The target is a phage tail assembly protein.

Target sequence: MMADTVDFRLDYPVEFKGEKIEVLSFRRRKARDLVAMDAVKGDMAKTMAMYASMCGRPLPVIEDMDADDFERMVEATLPLMGKAAAVAAAVAERQAKEPASP

Starting nanobody sequence: QVQLVESGGGLVQAGDSLRLSCAASGRTSGLFSAGWFRQAPGKERERVASINLVIGSIDYADSVKGRFTISRDNAKRTLYLQMNTLKPEDTAVYYCAARYFFRDYYWGQGTQVTVSS

Predicted structure:
Amino acid sequence: MMADTVDFRLDYPVEFKGEKIEVLSFRRRKARDLVAMDAVKGDMAKTMAMYASMCGRPLPVIEDMDADDFERMVEATLPLMGKAAAVAAAVAERQAKEPASP
Amino acid sequence: QVQLVESGGGLVQAGDSLRLSCAASGRTSGLFSAGWFRQAPGKERERVASINLVIGSIDYADSVKGRFTISRDNAKRTLYLQMNTLKPEDTAVYYCAARYFFRDYYWGQGTQVTVSS
């Protein structure tokens, strides 16, 4: 099986509404995860909202992660993003061919 | 961690085009953002164009929209800035930059772009 999920163990568990969260289970990024980003402003907040959607946890769980855990999570979940780098390049090329608004 | 090397700068006339390249080496996995910044004499370094490598969004400074295009070749680990319709106010040292989440930017050495009228 290709890497369709990642079970990510936190070095610093997050406590949320009385639950101690020690593992986040991420699935491959879907279109709904990108839509979840529309509920927030800013690149960092949008990225956190995407991760919350991918693991089915409320946004505050992601927001309360230790920073070192978050950085490890970003690296561990790269296989789940699909062609994120190719998508970024394709989006940049499409924007170059469209007129920019003054 | 990541190392960045720019090339492609030079002296051109207003209206000309240039393409800047930035070769990345070292650890490129886990990078959150990459982009181009510039610094003119006596001014603060400013963002020109950037890509969020996780979500894919691209952002340009208002002063370059429609003239500059950021792009990437993942196989070559190279970031590009296509600069069209250059103006004297685009004269600056251009820096390639990349960062991991919660980290400050790692910078290239910079490449001079000079646009004469």

All structures and binding effects described here are computed predictions, and none has been measured in an experiment.

S29R/Y100G seems to diminish predicted affinity relative to the starting nanobody, our first template. In that design, S29 in CDR1 hydrogen-bonds to target E75, and Y100 in CDR3 rests against target E71. The variant has no reliable pose, so its contacts are unknown. Glycine removes a ring and may loosen the loop, but the two edits cannot be judged separately. Neither is kept.

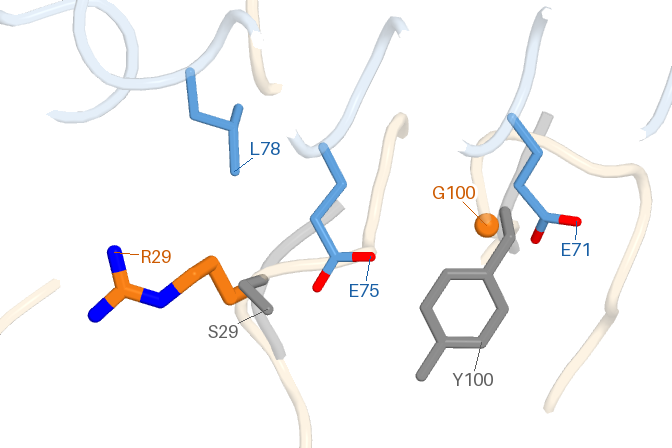
S29R/Y100G laid onto the template's pose near target E71, E75 and L78, with old side chains gray, new ones orange and target residues blue. These views use one predicted model apiece and draw its polar contacts as dashes; some don't hold up in repeat predictions, and the text doesn't count them.

I55F/G56I/F101V makes the nanobody bind worse in the prediction. In the template's CDR2, I55 lies against target M37 and M50, and G56 grazes target A88. F101 in CDR3 meets target M44, T47, M48 and F70. The variant cannot be placed with confidence. Two enlarged neighbors might crowd CDR2, though no edit is isolated here. The template stays.

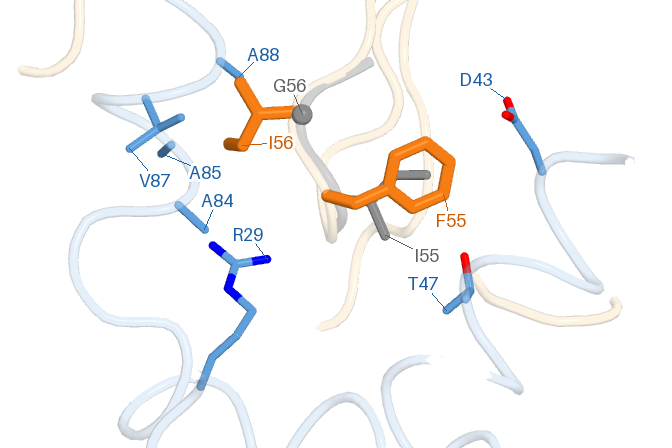
I55F and G56I laid onto the template's pose, near target R29, D43, T47 and A88.

As I read the prediction, N52L/V54P/F102V is a loss for binding. In CDR2, N52 touches target D43, while V54 contacts target T47 and makes a backbone hydrogen bond to target R29. F102 in CDR3 sits among target M44, M48, A67 and F70. No dependable pose emerges. Proline could distort the backbone, and valine could underfill the ring's space. The edits are dropped.

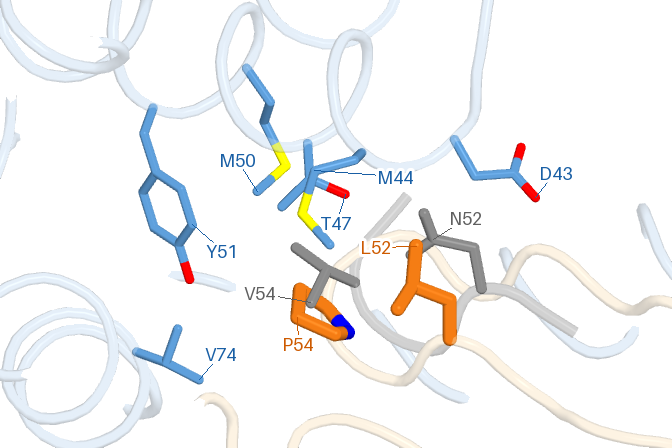
V54P and N52L beside target D43, M44, T47 and Y51.

The S57H/F101R variant is expected to bind less avidly than the template, and is set aside. S57 in CDR2 only brushes target D43, whereas binder F101 lies in a largely nonpolar patch. Placing a charged arginine among methionines and a phenylalanine is plausibly costly, but the variant's pose is too uncertain to confirm this.

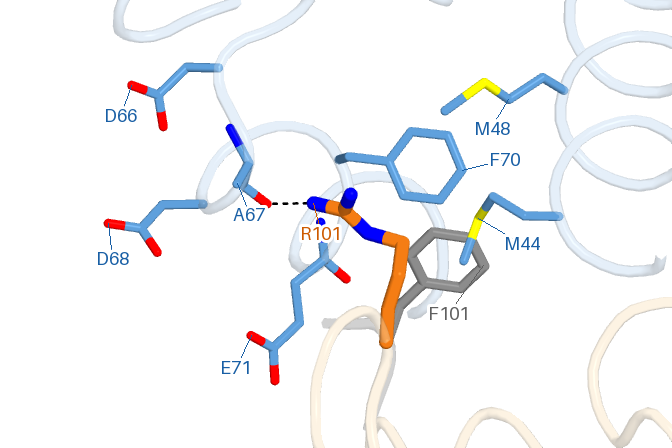
F101R among target M44, M48, D68, F70 and E71.

F101V alone seems to enhance predicted affinity, and becomes the template. Valine gives up target M44, T47 and M48, keeps F70 and adds E71. The pose shifts: binder I55 gains target D43, K46 and T47, while binder V54 loses target T47 and binder F102 loses target M48. A smaller side chain may let the loops settle better. The earlier loss with I55F/G56I/F101V now points toward its CDR2 edits.

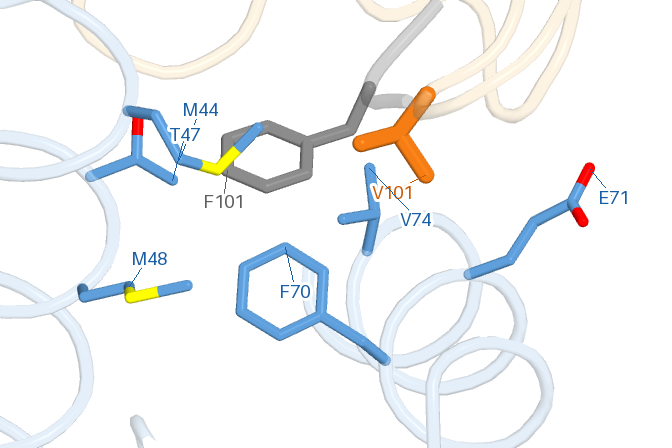
F101V with target M44, T47, M48, F70 and E71.

R27H, in CDR1, gives a nanobody that is modelled to bind better. A salt bridge to target E75 becomes a hydrogen bond, and R103 in CDR3 gains packing against target E71. The compact histidine may fit this spot more easily than a long, flexible arginine, although the contacts do not fully explain the gain. H27 is carried forward.

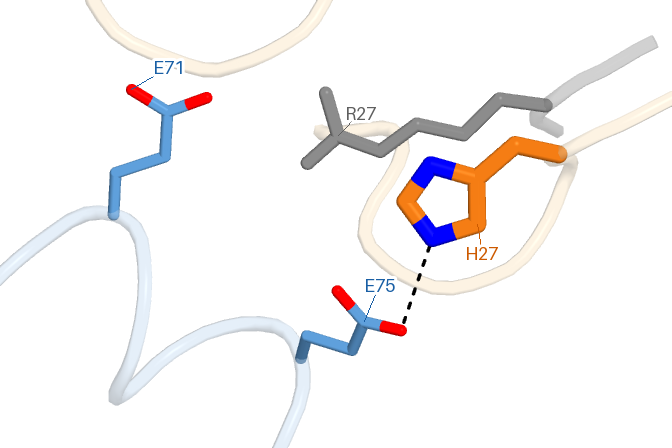
R27H beside target E71 and E75.

The way I see it, S29N/I51M/I55Y is a large predicted loss. Binder N29 touches target E75 and L78 but lacks serine's hydrogen bond, and binder position 51 makes no lasting contact either way. Binder Y55 gains hydrogen bonds to target D43 but leaves target M50, while binder S57 loses its own bond to D43. The new bonds apparently fail to repay what is lost, and the template stands.

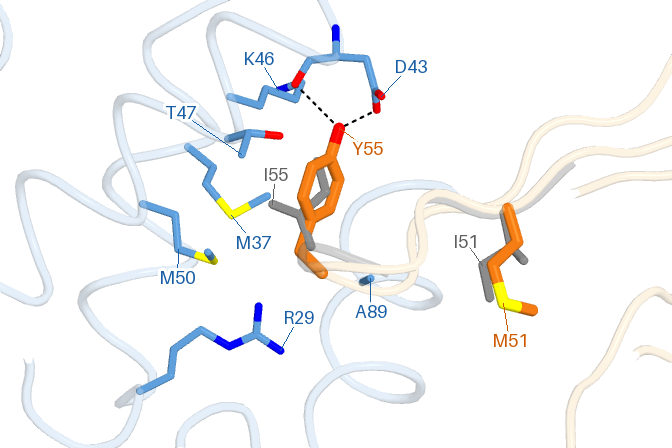
I55Y and I51M, shown with target M37, D43, K46, T47 and M50.

The S29N/F32A/G56L variant is predicted to bind far less avidly than the template. Before the edits, binder S29 bonds to target E75, F32 in CDR1 covers target M44 and T47, and binder G56 has no stable partner. The variant finds no convincing pose. Removing the ring or restricting the glycine's backbone could each contribute. Nothing is kept.

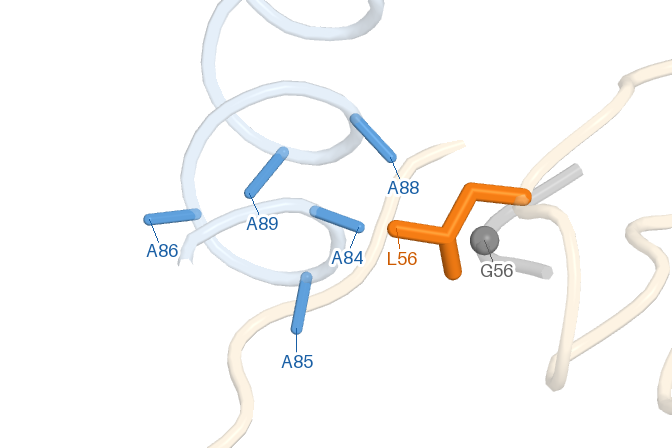
G56L near target A84, A85, A86, A88 and A89.

S29R/Y100H appears to enhance computed affinity, and both edits join the template. Binder R29 replaces a hydrogen bond to target E75 with a salt bridge, while binder H100 only skims target E71, as the tyrosine did by this stage. In the shifted pose, binder N52 gains hydrogen bonds to target D43 and T47, and binder I55 loses target D43 and K46. Charge pairing is a plausible cause, though not isolated. The contrast with S29R/Y100G may reflect either the glycine or the older template.

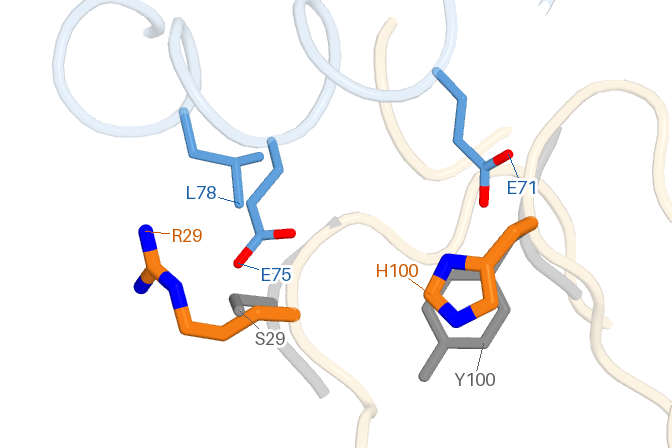
S29R/Y100H with target E71, E75 and L78.

N52L/I55F/S57F makes modelled binding far worse and produces a different pose. Binder L52 still touches target D43, but its side chain cannot make asparagine's hydrogen bonds. Binder F57 also loses a bond to D43, lying instead against target M37, D38 and K46. Binder F55 leaves M37, reaches target Y51, V74 and M81, and makes a backbone bond to target R29. Added nonpolar contact seems a poor substitute for the polar network, so the template is unchanged.

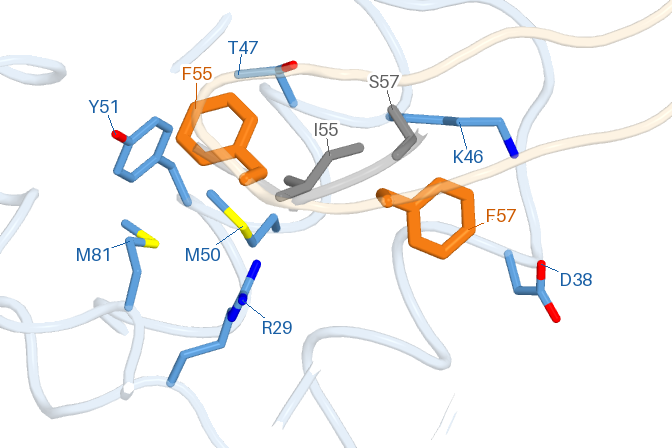
I55F and S57F among target D38, K46, M50, Y51 and M81.

I read N52Q/R103Y as a large loss for predicted binding. In the template, N52 bonds to target D43 and T47, and R103 forms salt bridges with target D68 and E71. With no trustworthy pose for the variant, we can only infer that glutamine may be too long, or that the missing positive charge matters. Both edits are discarded.

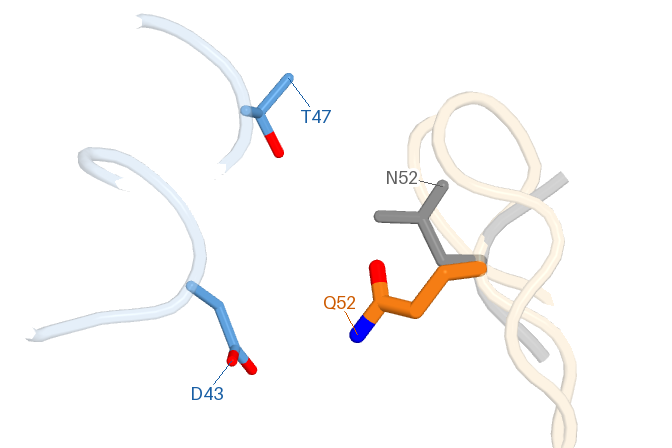
N52Q beside target D43 and T47.

The F102Y/R103M variant is expected to bind far less avidly than the template, which is retained. As the pose shifts, binder Y102 holds target A67 and F70 but loses M44. Binder M103 makes no steady contact, so both salt bridges vanish. A neutral side chain probably suits this acidic patch poorly, though tyrosine's hydroxyl may share the blame.

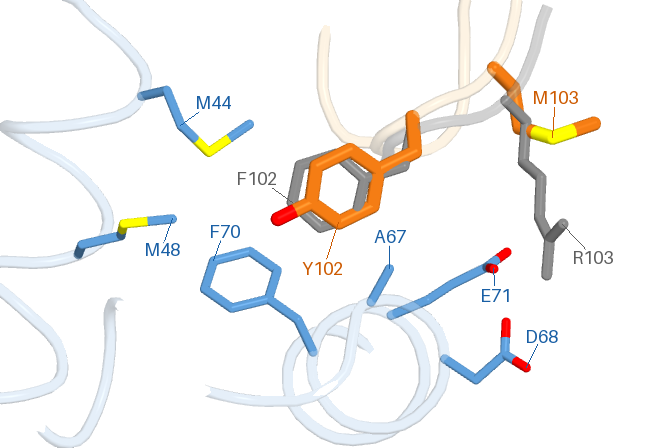
F102Y/R103M with target M44, A67, D68, F70 and E71.

R29S/I58V/F102L seems to diminish predicted affinity sharply. It removes the binder arginine paired with target E75 and the ring lying on target M44, A67 and F70. I58 in CDR2 has no persistent contact, which makes the other two edits likelier causes, but the variant cannot be positioned reliably. The template stays.

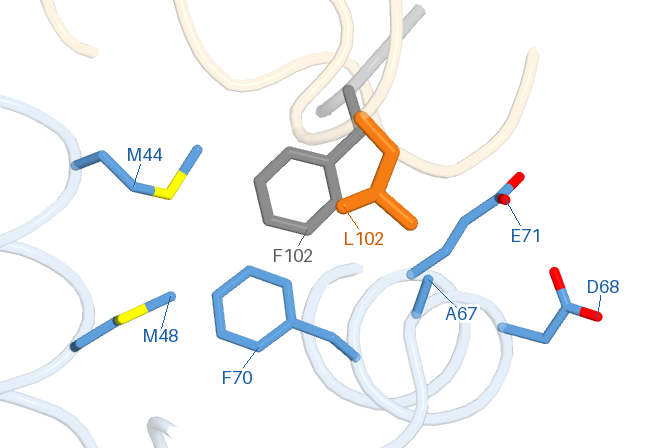
F102L among target M44, M48, A67 and F70.

With I55V/S57T/F102Y, the nanobody is computed to bind far worse. The pose shifts, yet each position keeps its partners: binder V55 has target M37, T47 and M50, binder T57 bonds to target D43, and binder Y102 has target M44, A67 and F70. The contacts do not explain the loss. F102Y has now appeared in two large losses, so a hydroxyl may be unwelcome in that nonpolar patch. No edit is retained.

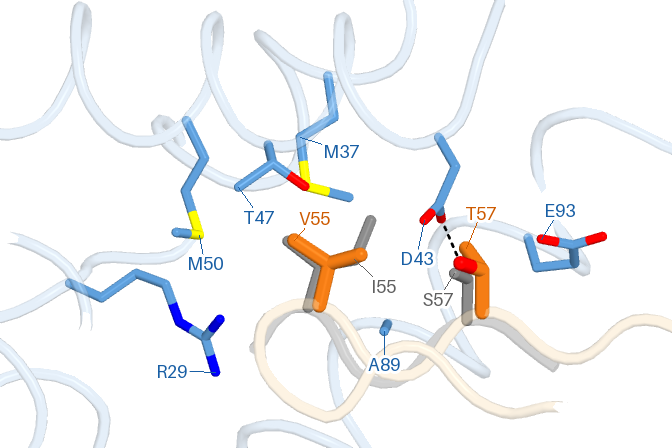
I55V and S57T near target M37, D43, T47 and M50.

To my eye, V54Y/G56D/R103H is a heavy predicted loss, and the template holds. Binder V54 had a backbone bond to target R29 and lay against target Y51, while binder G56 just reached target V87. No confident placement emerges for the variant. Histidine is shorter than arginine and mostly neutral, so it is unlikely to preserve the salt bridges to target D68 and E71. Added bulk and charge in CDR2 may also hurt.

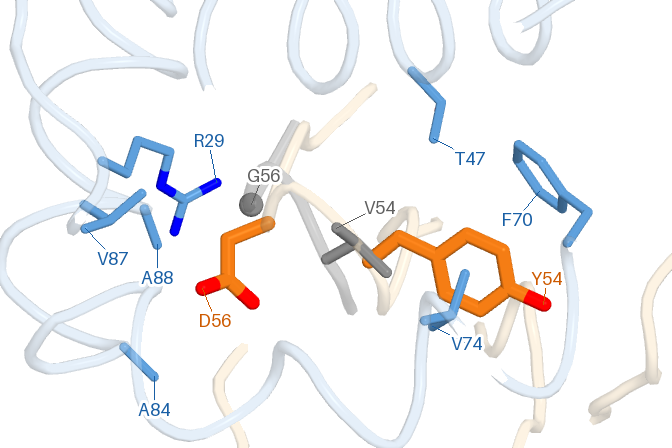
V54Y and G56D near target R29, T47, V74 and V87.

The F32Y variant is predicted to bind about as well as the template. The ring stays on target M44 and T47 and adds a hydrogen bond to T47. Meanwhile, binder N52 loses its bonds to target D43 and T47, and binder I55 regains target D43 and K46. These changes may simply cancel out, and the variant is not adopted.

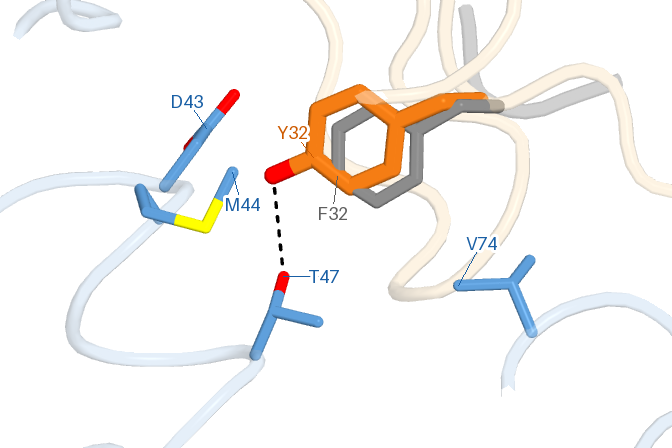
F32Y with target D43, M44, T47 and V74.

G30A/F32Y/I55T seems to enhance modelled affinity, and all three edits enter the template. A30 in CDR1 packs against target E75, which glycine only grazed. Binder Y32 bonds to both target D43 and T47, this time with binder N52 keeping its bonds, and binder T55 retains target M37, T47 and M50. The pose shifts, costing binder S57 its bond to D43, and binder R103 its bridge to target D68 and packing on target E71. Since F32Y alone was neutral, the gain probably needs at least one of the other edits.

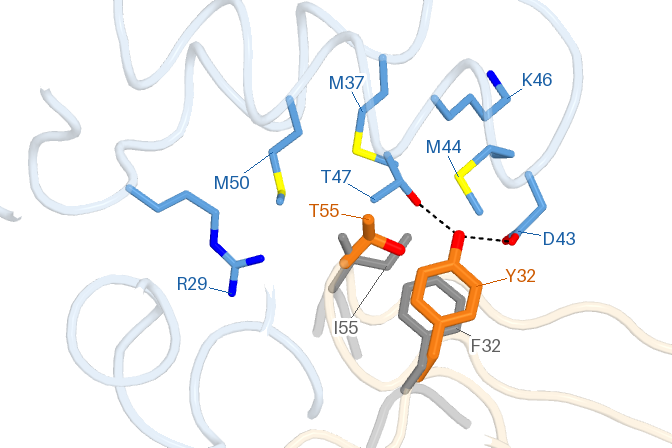
I55T and F32Y among target M37, D43, M44, T47 and M50.

T55V/I58M/F102L makes the nanobody bind far worse in the prediction. Binder V55 keeps threonine's partners, and in a shifted pose binder M58 gains target A92 and a backbone bond to target Q95. Binder L102 holds target A67 and F70 but loses M44. Losing the aromatic ring is a reasonable suspect, although the hydroxyl at binder position 55 goes too. The edits are rejected.

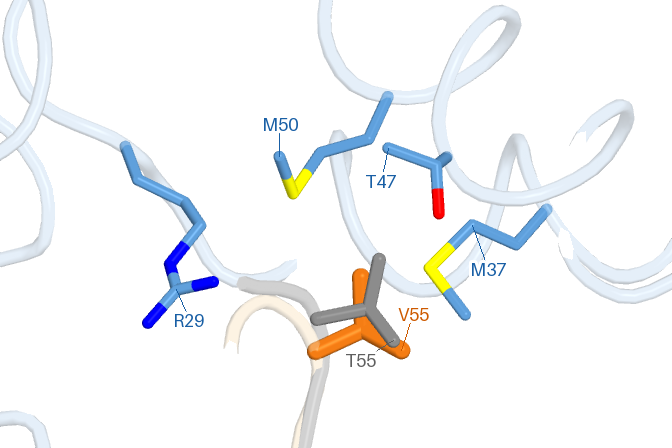
T55V beside target R29, M37, T47 and M50.

The way I see it, R29S/A30S/Y32F is a loss for predicted binding. The pose shifts, and binder S29 gives up the salt bridge to target E75, scarcely reaching target L78. Binder S30 still touches E75. Binder F32 keeps its packing but cannot bond to target D43 and T47. The missing polar interactions probably account for the decline, and the template remains.

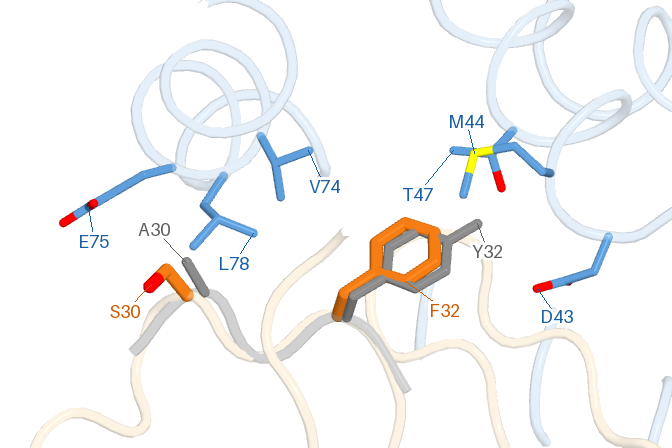
Y32F and A30S with target D43, M44, T47 and E75.

The best design overall is R27H/S29R/G30A/F32Y/I55T/Y100H/F101V. It has a confidently modelled interface and is predicted to bind far better than the starting nanobody.

Final sequence: QVQLVESGGGLVQAGDSLRLSCAASGHTRALYSAGWFRQAPGKERERVASINLVTGSIDYADSVKGRFTISRDNAKRTLYLQMNTLKPEDTAVYYCAARHVFRDYYWGQGTQVTVSS

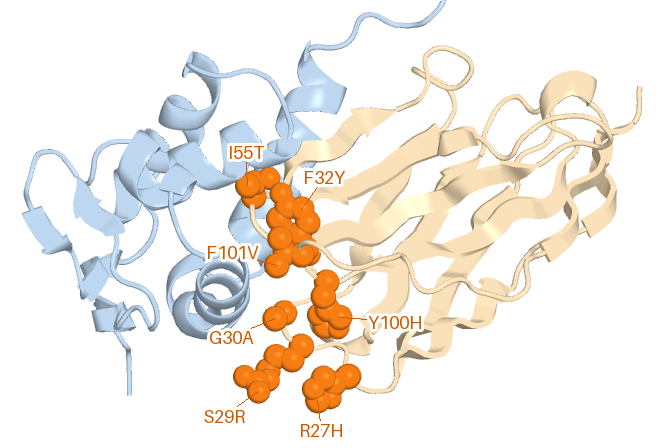
The final complex, with the target pale blue, the binder pale orange and side chains that differ from the start as orange spheres.

The predictions favor a binder that covers the target's nonpolar helical surface while pairing with its acidic residues. In CDR1, that means arginine at 29 and a small alanine at 30 against target E75, plus tyrosine at 32 to cover target M44 and bond to D43 and T47. Histidine is favored over arginine at binder position 27, though it is not among the final contacts. In CDR2, the preferred residues are compact: N52 bonds to target D43 and T47, V54 meets target R29 and Y51, and T55 lies on target M37, T47 and M50. In CDR3, the predictions favor valine at 101 against target F70 and E71, phenylalanine at 102 on target M44, A67 and F70, and arginine at 103 paired with target E71.

On the binder, they disfavor aromatic bulk at 55, larger residues at 56, arginine at 101, and every tested replacement of N52, V54, F102 or R103. These cautions all come from variants with several edits, so they are recurring or suggestive patterns whose individual causes remain uncertain.